The target is a diphosphoinositol-polyphosphate diphosphatase from Flavobacteriaceae, possibly one domain of a larger protein. The site is mostly loops, including the target's Ser38 to Asn42, Glu54 to Ser57, Arg76 to Pro79, Trp126, His127 and a stretch from His163 to Tyr167. Every structure and binding effect described here comes from computation, not measurement.

Target sequence: MQTTFKNNRVIFLFMLSVVCFVPTSHAQELPFQQIESSHFHNLYKLNDNLYRSEQPSKKGMKDLESLGIQSVINFRRKPTDEQKLKGLDLELYNLPLKAGELDVDDIFTALQTIQQAEQPVLIHCWHGSDRTGAIVAASRMVFENWSKDKAIAEFTDKRFGYHKKMYPNLIPLLESLDVALLKSKLKAEL

Starting design, a 65-residue minibinder with no reliable predicted placement on the target: DEDEKHRLKYGILELLYKQAGIESEKTGKTFNDDEIDDKFYEETENKTREELYELYEKYKKLVEQ

This is the structural model for those sequences.
């Protein structure tokens, strides 16, 4: 009696390992690209002119300069970037925002600052999630003609870390934006 | 050392925001951004790397409860 099926199990395990190695993660719905750096967890290129991140360290600011970024916009209410940028060829804009009280005027001012700053621009707050994420979503709608649904889908992507429980106001704000009016006002300021 | 302190402060603030979200869900209380930031600055200013590490672990345990 010489019927053994043991040999097929080894071949099956090797074939399953090869199949599992084939990447199934090629579907990328949104056009942001993570920039790898040992000094960042949340640094992304959004387009040729705009980056987003958490609060850069001093070494992180050197990485931004090396990427060819020209301007840094800080949304934190207690800005400390001046010391981190000392000796670097980067322009600093301080635009303090409150995530729980963000409004259309804040969005307009942030978009105007991005538009007028020397590009590429990096925008950040502490985590790069709430204030930064909301301004990114608005920039997608206004500068790139994204739908609100697409911009909010990016805003809520888990990779960026939006704190929905803390700042439930941000999604209704983005949904309520008069994008045509924002575009008109930004053109008038050019 | 400054990079390590920066990373620890980043983590501590994230944990403070998570803790505040948990409390808000339990109590219905809305948190003020300034209260969280003031607590963060008071607890993390002029700390050594070791003190920041201990503070990070403290909040990690509180959030995980």
């Amino acid at each position: 009696m010489q019927t053994t099926f043991k040999n097929n199990r080894v071949i099956f395990l090797f074939m399953l390992s090869v199949v599992c190695f084939v990447p199934t993660s090629h579907a990328q719905e949104l056009p942001f690209q993570q920039i790898e750096s040992s000094h960042f967890h949340n640094l992304y290129k959004l387009n040729d002119n705009l980056y987003r991140s958490e609060q850069p360290s001093k070494k992180g600011m050197k990485d931004l300069e090396s990427l060819g970024i020209q301007s840094v916009i800080n949304f934190r209410r207690k800005p400390t970037d001046e010391q981190k940028l000392k000796g670097l060829d980067l322009e600093l804009y301080n635009l303090p925002l409150k995530a729980g009280e963000l409004d259309v005027d804040d969005i307009f001012t942030a978009l105007q600052t991005i538009q007028q700053a020397e590009q590429p621009v990096l925008i950040h707050c502490w985590h790069g999630s709430d204030r930064t994420g909301a301004i990114v979503a608005a920039s997608r709608m206004v500068f790139e003609n994204w739908s609100k649904d697409k911009a909010i889908a990016e805003f809520t992507d888990k990779r960026f870390g939006y704190h929905k429980k803390m700042y439930p106001n941000l999604i209704p704000l983005l949904e309520s934006l008069d994008v045509a009016l924002l575009k008109s006002k930004l053109k008038a300021e050019l | 050392d400054e990079d390590e302190k920066h990373r620890l402060k980043y983590g501590i603030l994230e944990l403070l925001y998570k803790q505040a979200g948990i409390e808000s869900e339990k109590t219905g209380k809305t948190f003020n951004d300034d209260e969280i930031d003031d607590k963060f600055y008071e607890e993390t200013e002029n700390k050594t790397r070791e003190e920041l590490y201990e503070l990070y672990e403290k909040y990690k345990k509180l959030v995980e409860q």

Each variant changes the binder and is compared with the working design, the best so far.

Q: Does changing glycine 21 to alanine and phenylalanine 40 to methionine give a binder at least as good as the start?

A: Yes, it is predicted to be far better, and it becomes the working design. The binder now settles into place, with Met40 in its second helix against the target's Trp126 and Ala21 in its first grazing the target's Met166. Alanine may steady the helix, and flexible methionine may fit better than a rigid ring, but their effects cannot be separated.

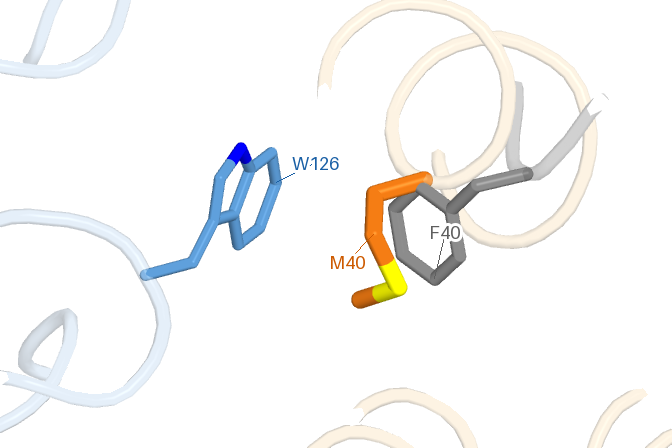
Phenylalanine 40 to methionine beside the target's Trp126, with the old side chain gray, the new one orange and target residues blue. Each close-up shows one of several predicted models, with close polar atoms joined by dashes; the description keeps to bonds found in a majority of the models.

Q: Does changing tyrosine 10 to leucine, phenylalanine 31 to tyrosine and aspartate 37 to asparagine help or hurt?

A: It hurts predicted binding. In the first helix, Tyr10 lay against the target's His41, Glu54 and His127; leucine shifts toward Trp126, keeping a hydrogen bond to His127 through backbone. In the second, neutral Asn37 loses aspartate's salt bridge to the target's Arg131 and hydrogen bonds to Arg77 and Trp126. Tyr31, in the binder's loop, only brushes the target's Met166.

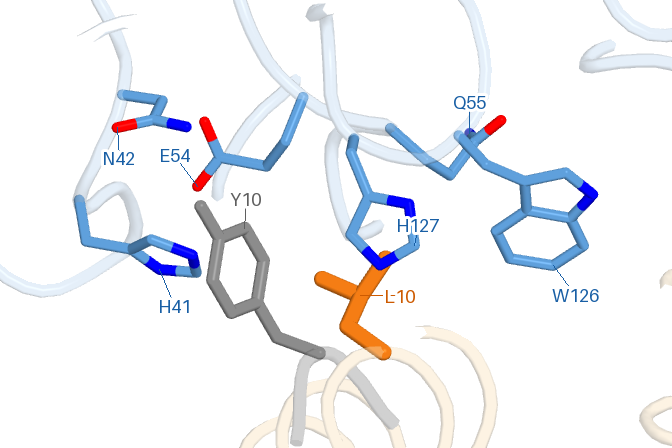
Tyrosine 10 to leucine among the target's His41, Glu54, Trp126 and His127.

Q: What does changing tyrosine 10 to valine and aspartate 37 to asparagine do to the interaction?

A: It loosens it greatly in the prediction, leaving no dependable placement. Short, branched valine probably cannot span the target's His41 and His127, and asparagine again removes the charge facing Arg131.

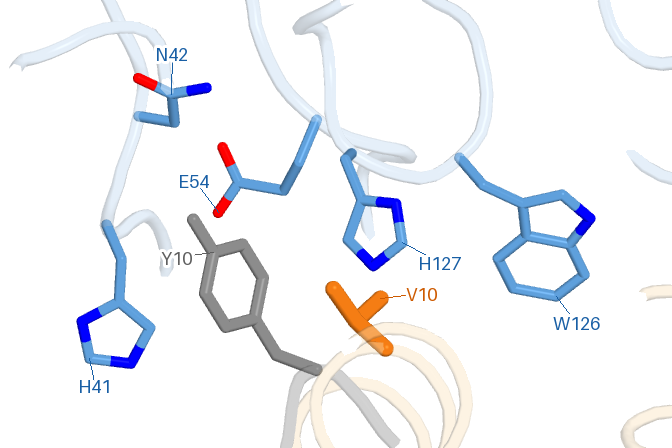
Tyrosine 10 to valine near the target's His41, Glu54 and His127.

Q: Does binding get better or worse with arginine 7 to asparagine, glutamate 14 to aspartate and glutamate 45 to aspartate?

A: Much worse, the model suggests, and the placement becomes uncertain. The binder's Arg7 rested on the target's His41, Glu14 hydrogen-bonded to its His127, and Glu45 hardly reached its Pro79. All the replacements are shorter and favor helices less, which could cost reach or stability.

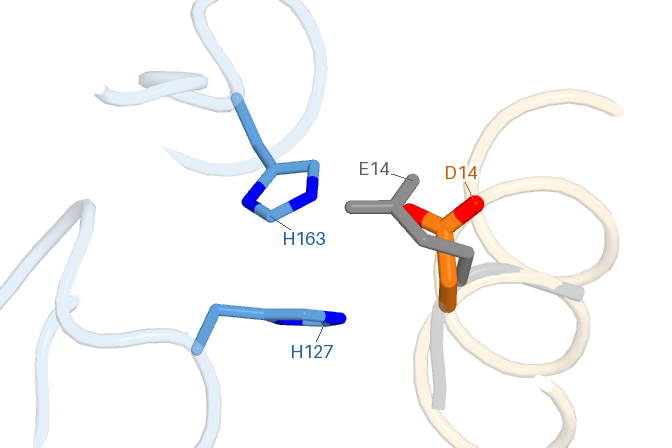
Glutamate 14 to aspartate near the target's His127 and His163.

Q: I can only afford variants that improve binding. Does tyrosine 10 to phenylalanine with leucine 13 to isoleucine qualify?

A: It qualifies: predicted binding rises sharply, and this becomes the working design. Phe10 gives up the hydrogen bond to the target's His127 but keeps tyrosine's packing and adds Asn42, suggesting that the hydroxyl is dispensable. Ile13 sits against the target's Trp126 and His127, as leucine did. Neither change can take the credit alone.

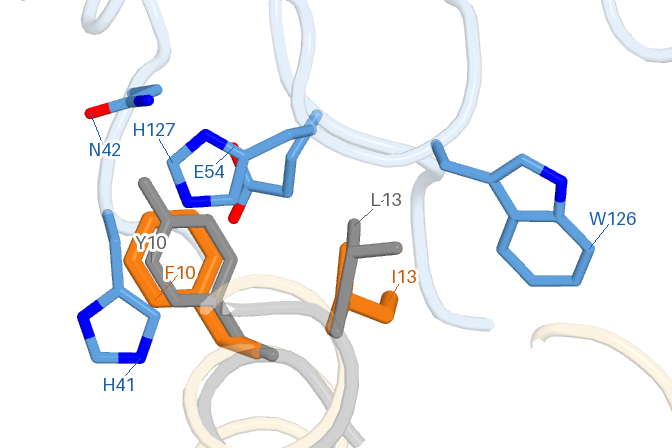
Tyrosine 10 to phenylalanine and leucine 13 to isoleucine beside the target's His41, Asn42, Trp126 and His127.

Q: Does changing arginine 7 to alanine, aspartate 37 to glutamate and methionine 40 to leucine undermine the working design?

A: Yes, severely, by prediction. Ala7 leaves the target's His41. Glu37 forms salt bridges with the target's Arg77 and Arg131 but loses the hydrogen bond to Trp126, which Leu40 still touches. The binder's Glu2 also loses its hold on the target's Ser57 to Lys59. These contacts single out no cause.

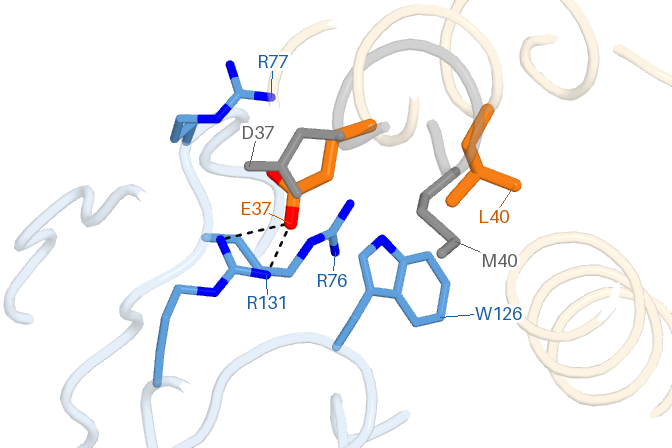
Aspartate 37 to glutamate and methionine 40 to leucine by the target's Arg77, Trp126 and Arg131.

Q: Does tyrosine 17 to isoleucine with aspartate 37 to glutamate at least match the working design?

A: It roughly matches it in predicted binding, and the working design stays. Ile17, in the first helix, keeps contact with the target's His163 and adds Met166. Glu37 preserves the links to the target's Trp126 and Arg131 and gains a salt bridge to Arg77, so a longer acid can fit here.

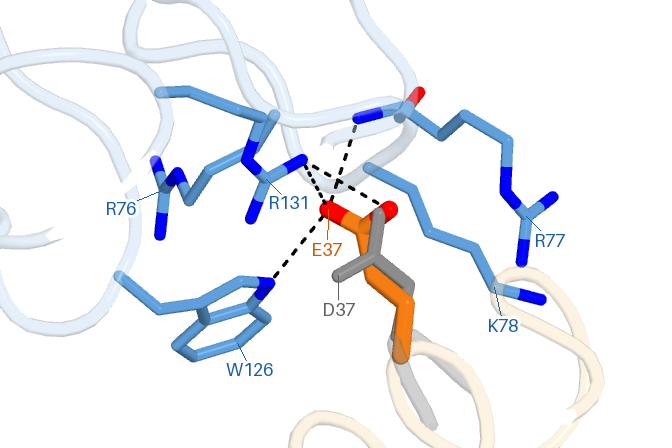
Aspartate 37 to glutamate among the target's Arg76, Arg77, Trp126 and Arg131.

Q: Does changing tyrosine 17 to glutamine, glutamate 25 to proline and phenylalanine 31 to glutamine help or hurt?

A: It hurts predicted binding badly, and no convincing placement remains. Polar glutamines replace rings that lay on the target's His163 and Met166. Proline removes a salt bridge to the target's Lys165 and may distort the binder's first helix.

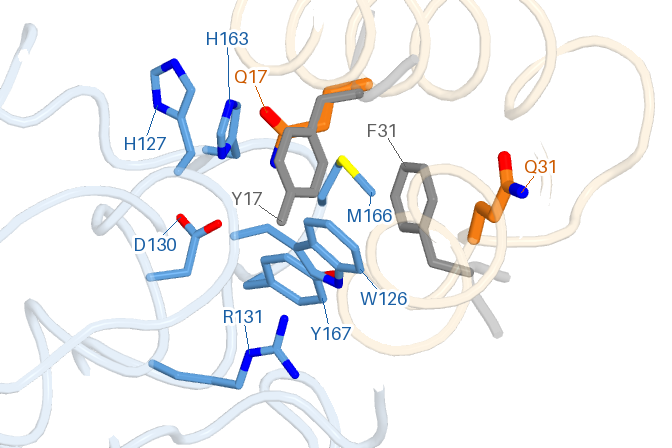
Tyrosine 17 and phenylalanine 31 to glutamine, laid onto the earlier design's pose near the target's His163, Met166 and Tyr167.

Q: How does changing phenylalanine 10 to tryptophan and methionine 40 to phenylalanine affect the interaction?

A: The modelled interaction is far looser, with no settled placement. Tryptophan may be too bulky between the target's His41 and His127. Phe40, also present in the unplaced starting design, may fit poorly against the target's Trp126.

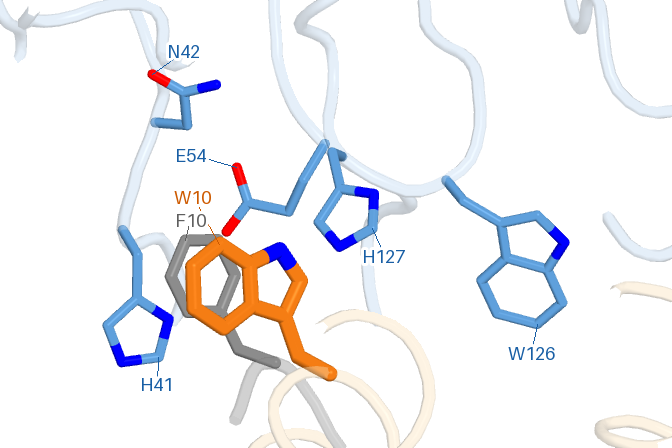
Phenylalanine 10 to tryptophan among the target's His41, Asn42, Glu54 and His127.

Q: Is binding better or worse with phenylalanine 31 to methionine, aspartate 33 to asparagine and threonine 44 to glutamate?

A: Far worse, according to the prediction. Asp33, in the binder's second helix, held the target's Lys98 to Gly100 and hydrogen-bonded to Tyr167. Asparagine abandons that loop for Met166 and Tyr167, perhaps because the charge helped anchor it. Met31 loses the target's Met166, and Glu44 only skims its Arg76.

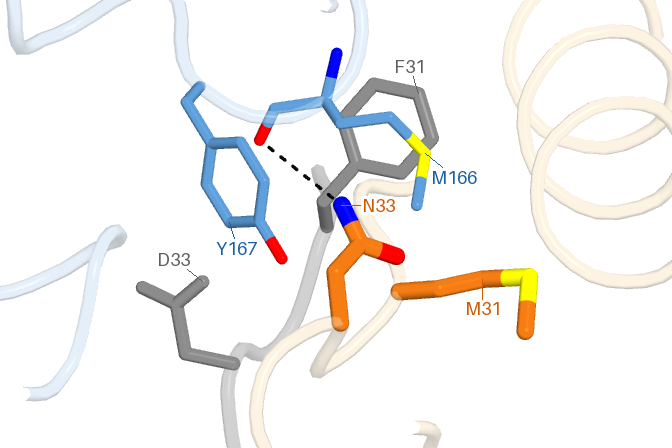
Aspartate 33 to asparagine and phenylalanine 31 to methionine near the target's Met166 and Tyr167, with the old binder laid onto the new pose.

Q: Does histidine 6 to leucine, with phenylalanine 10 to tyrosine and tyrosine 17 to leucine, count as an improvement?

A: No, predicted binding drops steeply. The binder's His6 hydrogen-bonded to the target's Glu54 and His39 backbone; nonpolar leucine cannot, and touches only Ser57. Tyr10 loses the target's Asn42, while Leu17 lies on its His163 and Met166. The lost hydrogen bonds plausibly contribute, as may undoing the earlier change at position 10.

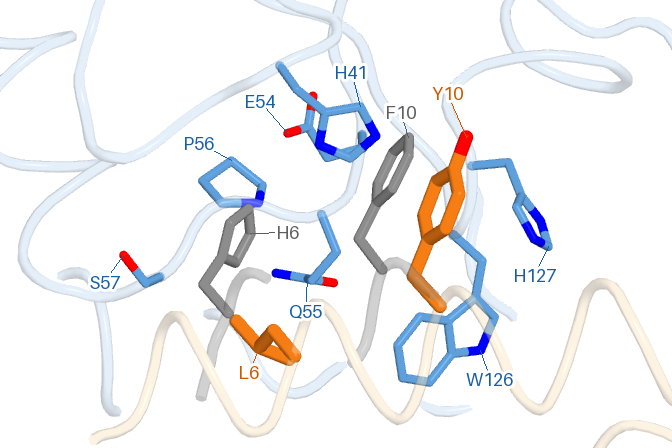
Histidine 6 to leucine and phenylalanine 10 to tyrosine near the target's His41, Glu54, Ser57 and His127.

Q: Does changing lysine 9 to phenylalanine and glutamate 45 to arginine undermine the working design?

A: Yes, predicted binding weakens. Lys9 scarcely touched the target's Gln55, whereas Phe9 presses on Gln55 and Trp126, so extra contact does not guarantee a gain. Arg45, in a binder loop, loses the target's Pro79, and its positive charge may be unwelcome near Arg77 and Lys78.

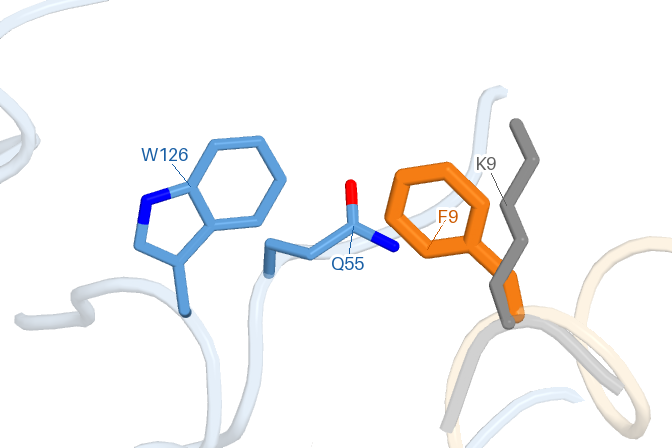
Lysine 9 to phenylalanine beside the target's Gln55 and Trp126.

Q: Is phenylalanine 10 to methionine with phenylalanine 31 to tyrosine at least as good as the working design?

A: It is predicted to be about equal, and is not carried forward. Met10 still reaches the target's His41, Glu54 and His127, trading Asn42 for Gln55, so a long nonpolar chain can apparently replace the ring. Tyr31 loses the target's Met166 without evident cost.

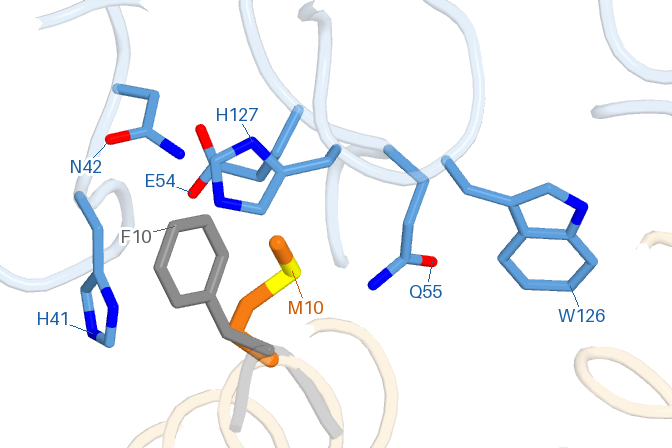
Phenylalanine 10 to methionine among the target's His41, Glu54, Gln55 and His127.

Q: Does changing glutamate 2 to leucine, isoleucine 13 to glutamate and phenylalanine 31 to methionine help or hurt?

A: It hurts greatly in the model, which can no longer place the binder reliably. Leucine's side chain cannot replace Glu2's hydrogen bonds to the backbone of the target's Lys58 and Lys59. Glu13 puts a charge where isoleucine lay against the target's Trp126 and His127. Either could be costly, as could Met31.

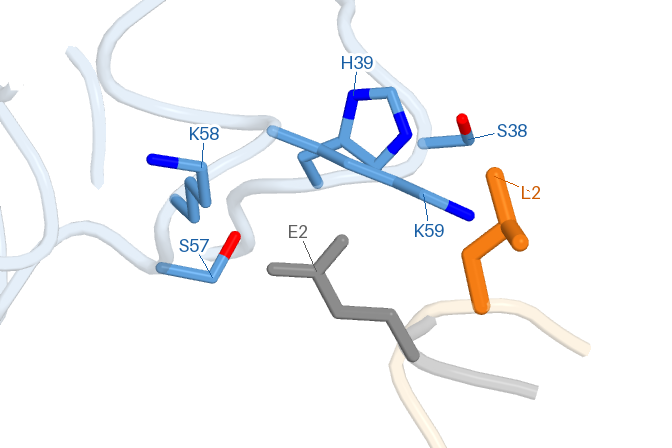
Glutamate 2 to leucine near the target's Ser57, Lys58 and Lys59.

Q: What does changing aspartate 3, arginine 7 and phenylalanine 10 all to glutamine do to the interaction?

A: It is expected to loosen it drastically, with no trustworthy placement. Asp3 hydrogen-bonded to the target's His39, and Arg7 and Phe10 covered its His41. Glutamine resembles methionine in length, so its polarity may be the problem at position 10.

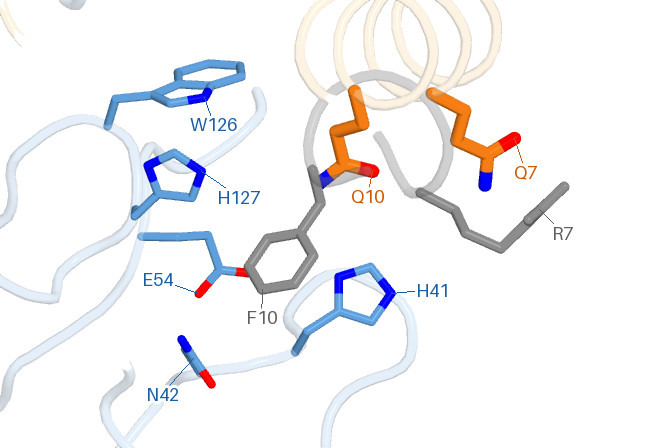
Phenylalanine 10 and arginine 7 to glutamine near the target's His41, Glu54 and His127.

Q: Does binding get better or worse with arginine 7 to alanine, glutamate 14 to histidine and glutamate 23 to isoleucine?

A: Better, by prediction, and this becomes the working design. His14 keeps glutamate's hydrogen bond to the target's His163 and adds packing against His127, a plausible source of the gain. The binder's Tyr17 and Ala21 also pick up the target's Tyr167 and Lys165, respectively. Ala7 only grazes the target's His41, so arginine seems dispensable, and position 23 makes no lasting contact before or after.

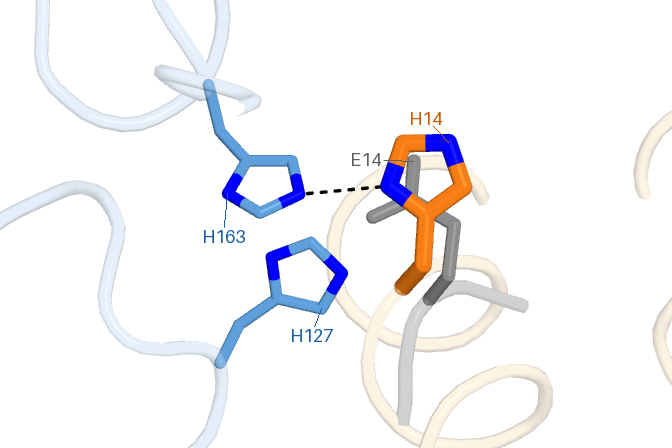
Glutamate 14 to histidine beside the target's His127 and His163.

Q: Would changing tyrosine 17 to isoleucine, aspartate 37 to glutamate and methionine 40 to leucine qualify as an improvement?

A: No, predicted binding falls sharply and the placement becomes unreliable. The first two changes were tolerated together earlier, which casts suspicion on branched Leu40 against the target's Trp126. However, Tyr17 now spans the target's His163, Met166 and Tyr167, so replacing it may cost more than before.

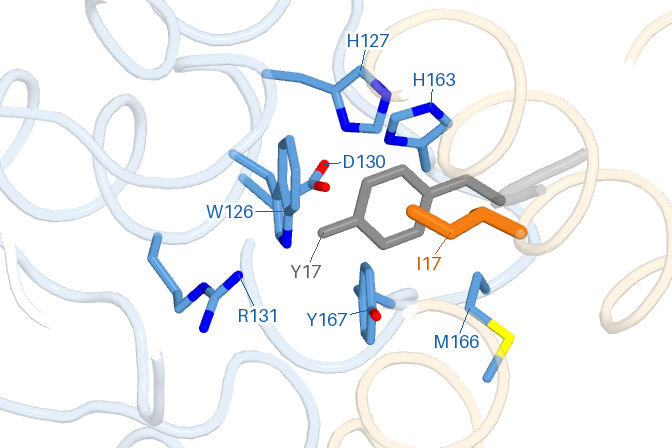
Tyrosine 17 to isoleucine near the target's His163, Met166 and Tyr167.

The best design overall carries Ala7, Phe10, Ile13, His14, Ala21, Ile23 and Met40. Its modelled interface is confident, and it is predicted to bind far better than the start.

Final sequence: DEDEKHALKFGIIHLLYKQAAIISEKTGKTFNDDEIDDKMYEETENKTREELYELYEKYKKLVEQ

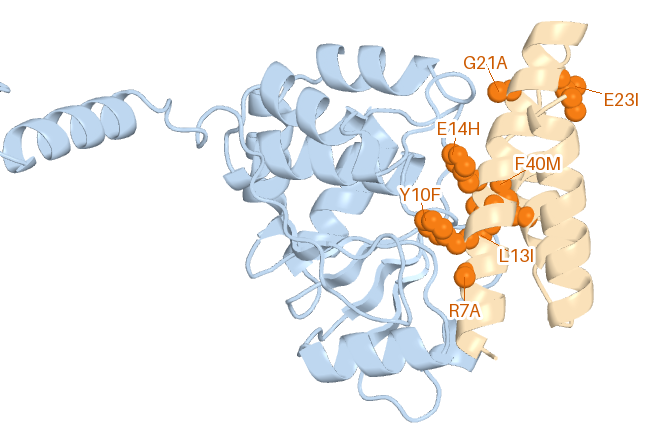
The final complex, with the target pale blue, the binder pale orange and side chains that differ from the start as orange spheres.

Because changes came in groups, preferences at single positions are inferences. In the binder's first helix, the predictions favor phenylalanine or methionine at 10, between the target's His41 and His127, and nonpolar isoleucine at 13, against Trp126. They favor histidine at 14 and tyrosine at 17 toward the target's His163 loop, with a small alanine at 21. The binder's Glu2, Asp3 and His6 supply hydrogen bonds around the target's His39 and Glu54 to Lys59.

In the second helix, the predictions favor methionine at 40 on the target's Trp126, and acids at 33, 34, 37 and 38 facing its Arg77, Lys78, Lys98 and Arg131. They disfavor variants that neutralize binder positions 33 or 37, put leucine or phenylalanine at 40, make 10 small, very bulky or strongly polar, charge 13, or put leucine in place of the hydrogen-bonding residues at 2 and 6.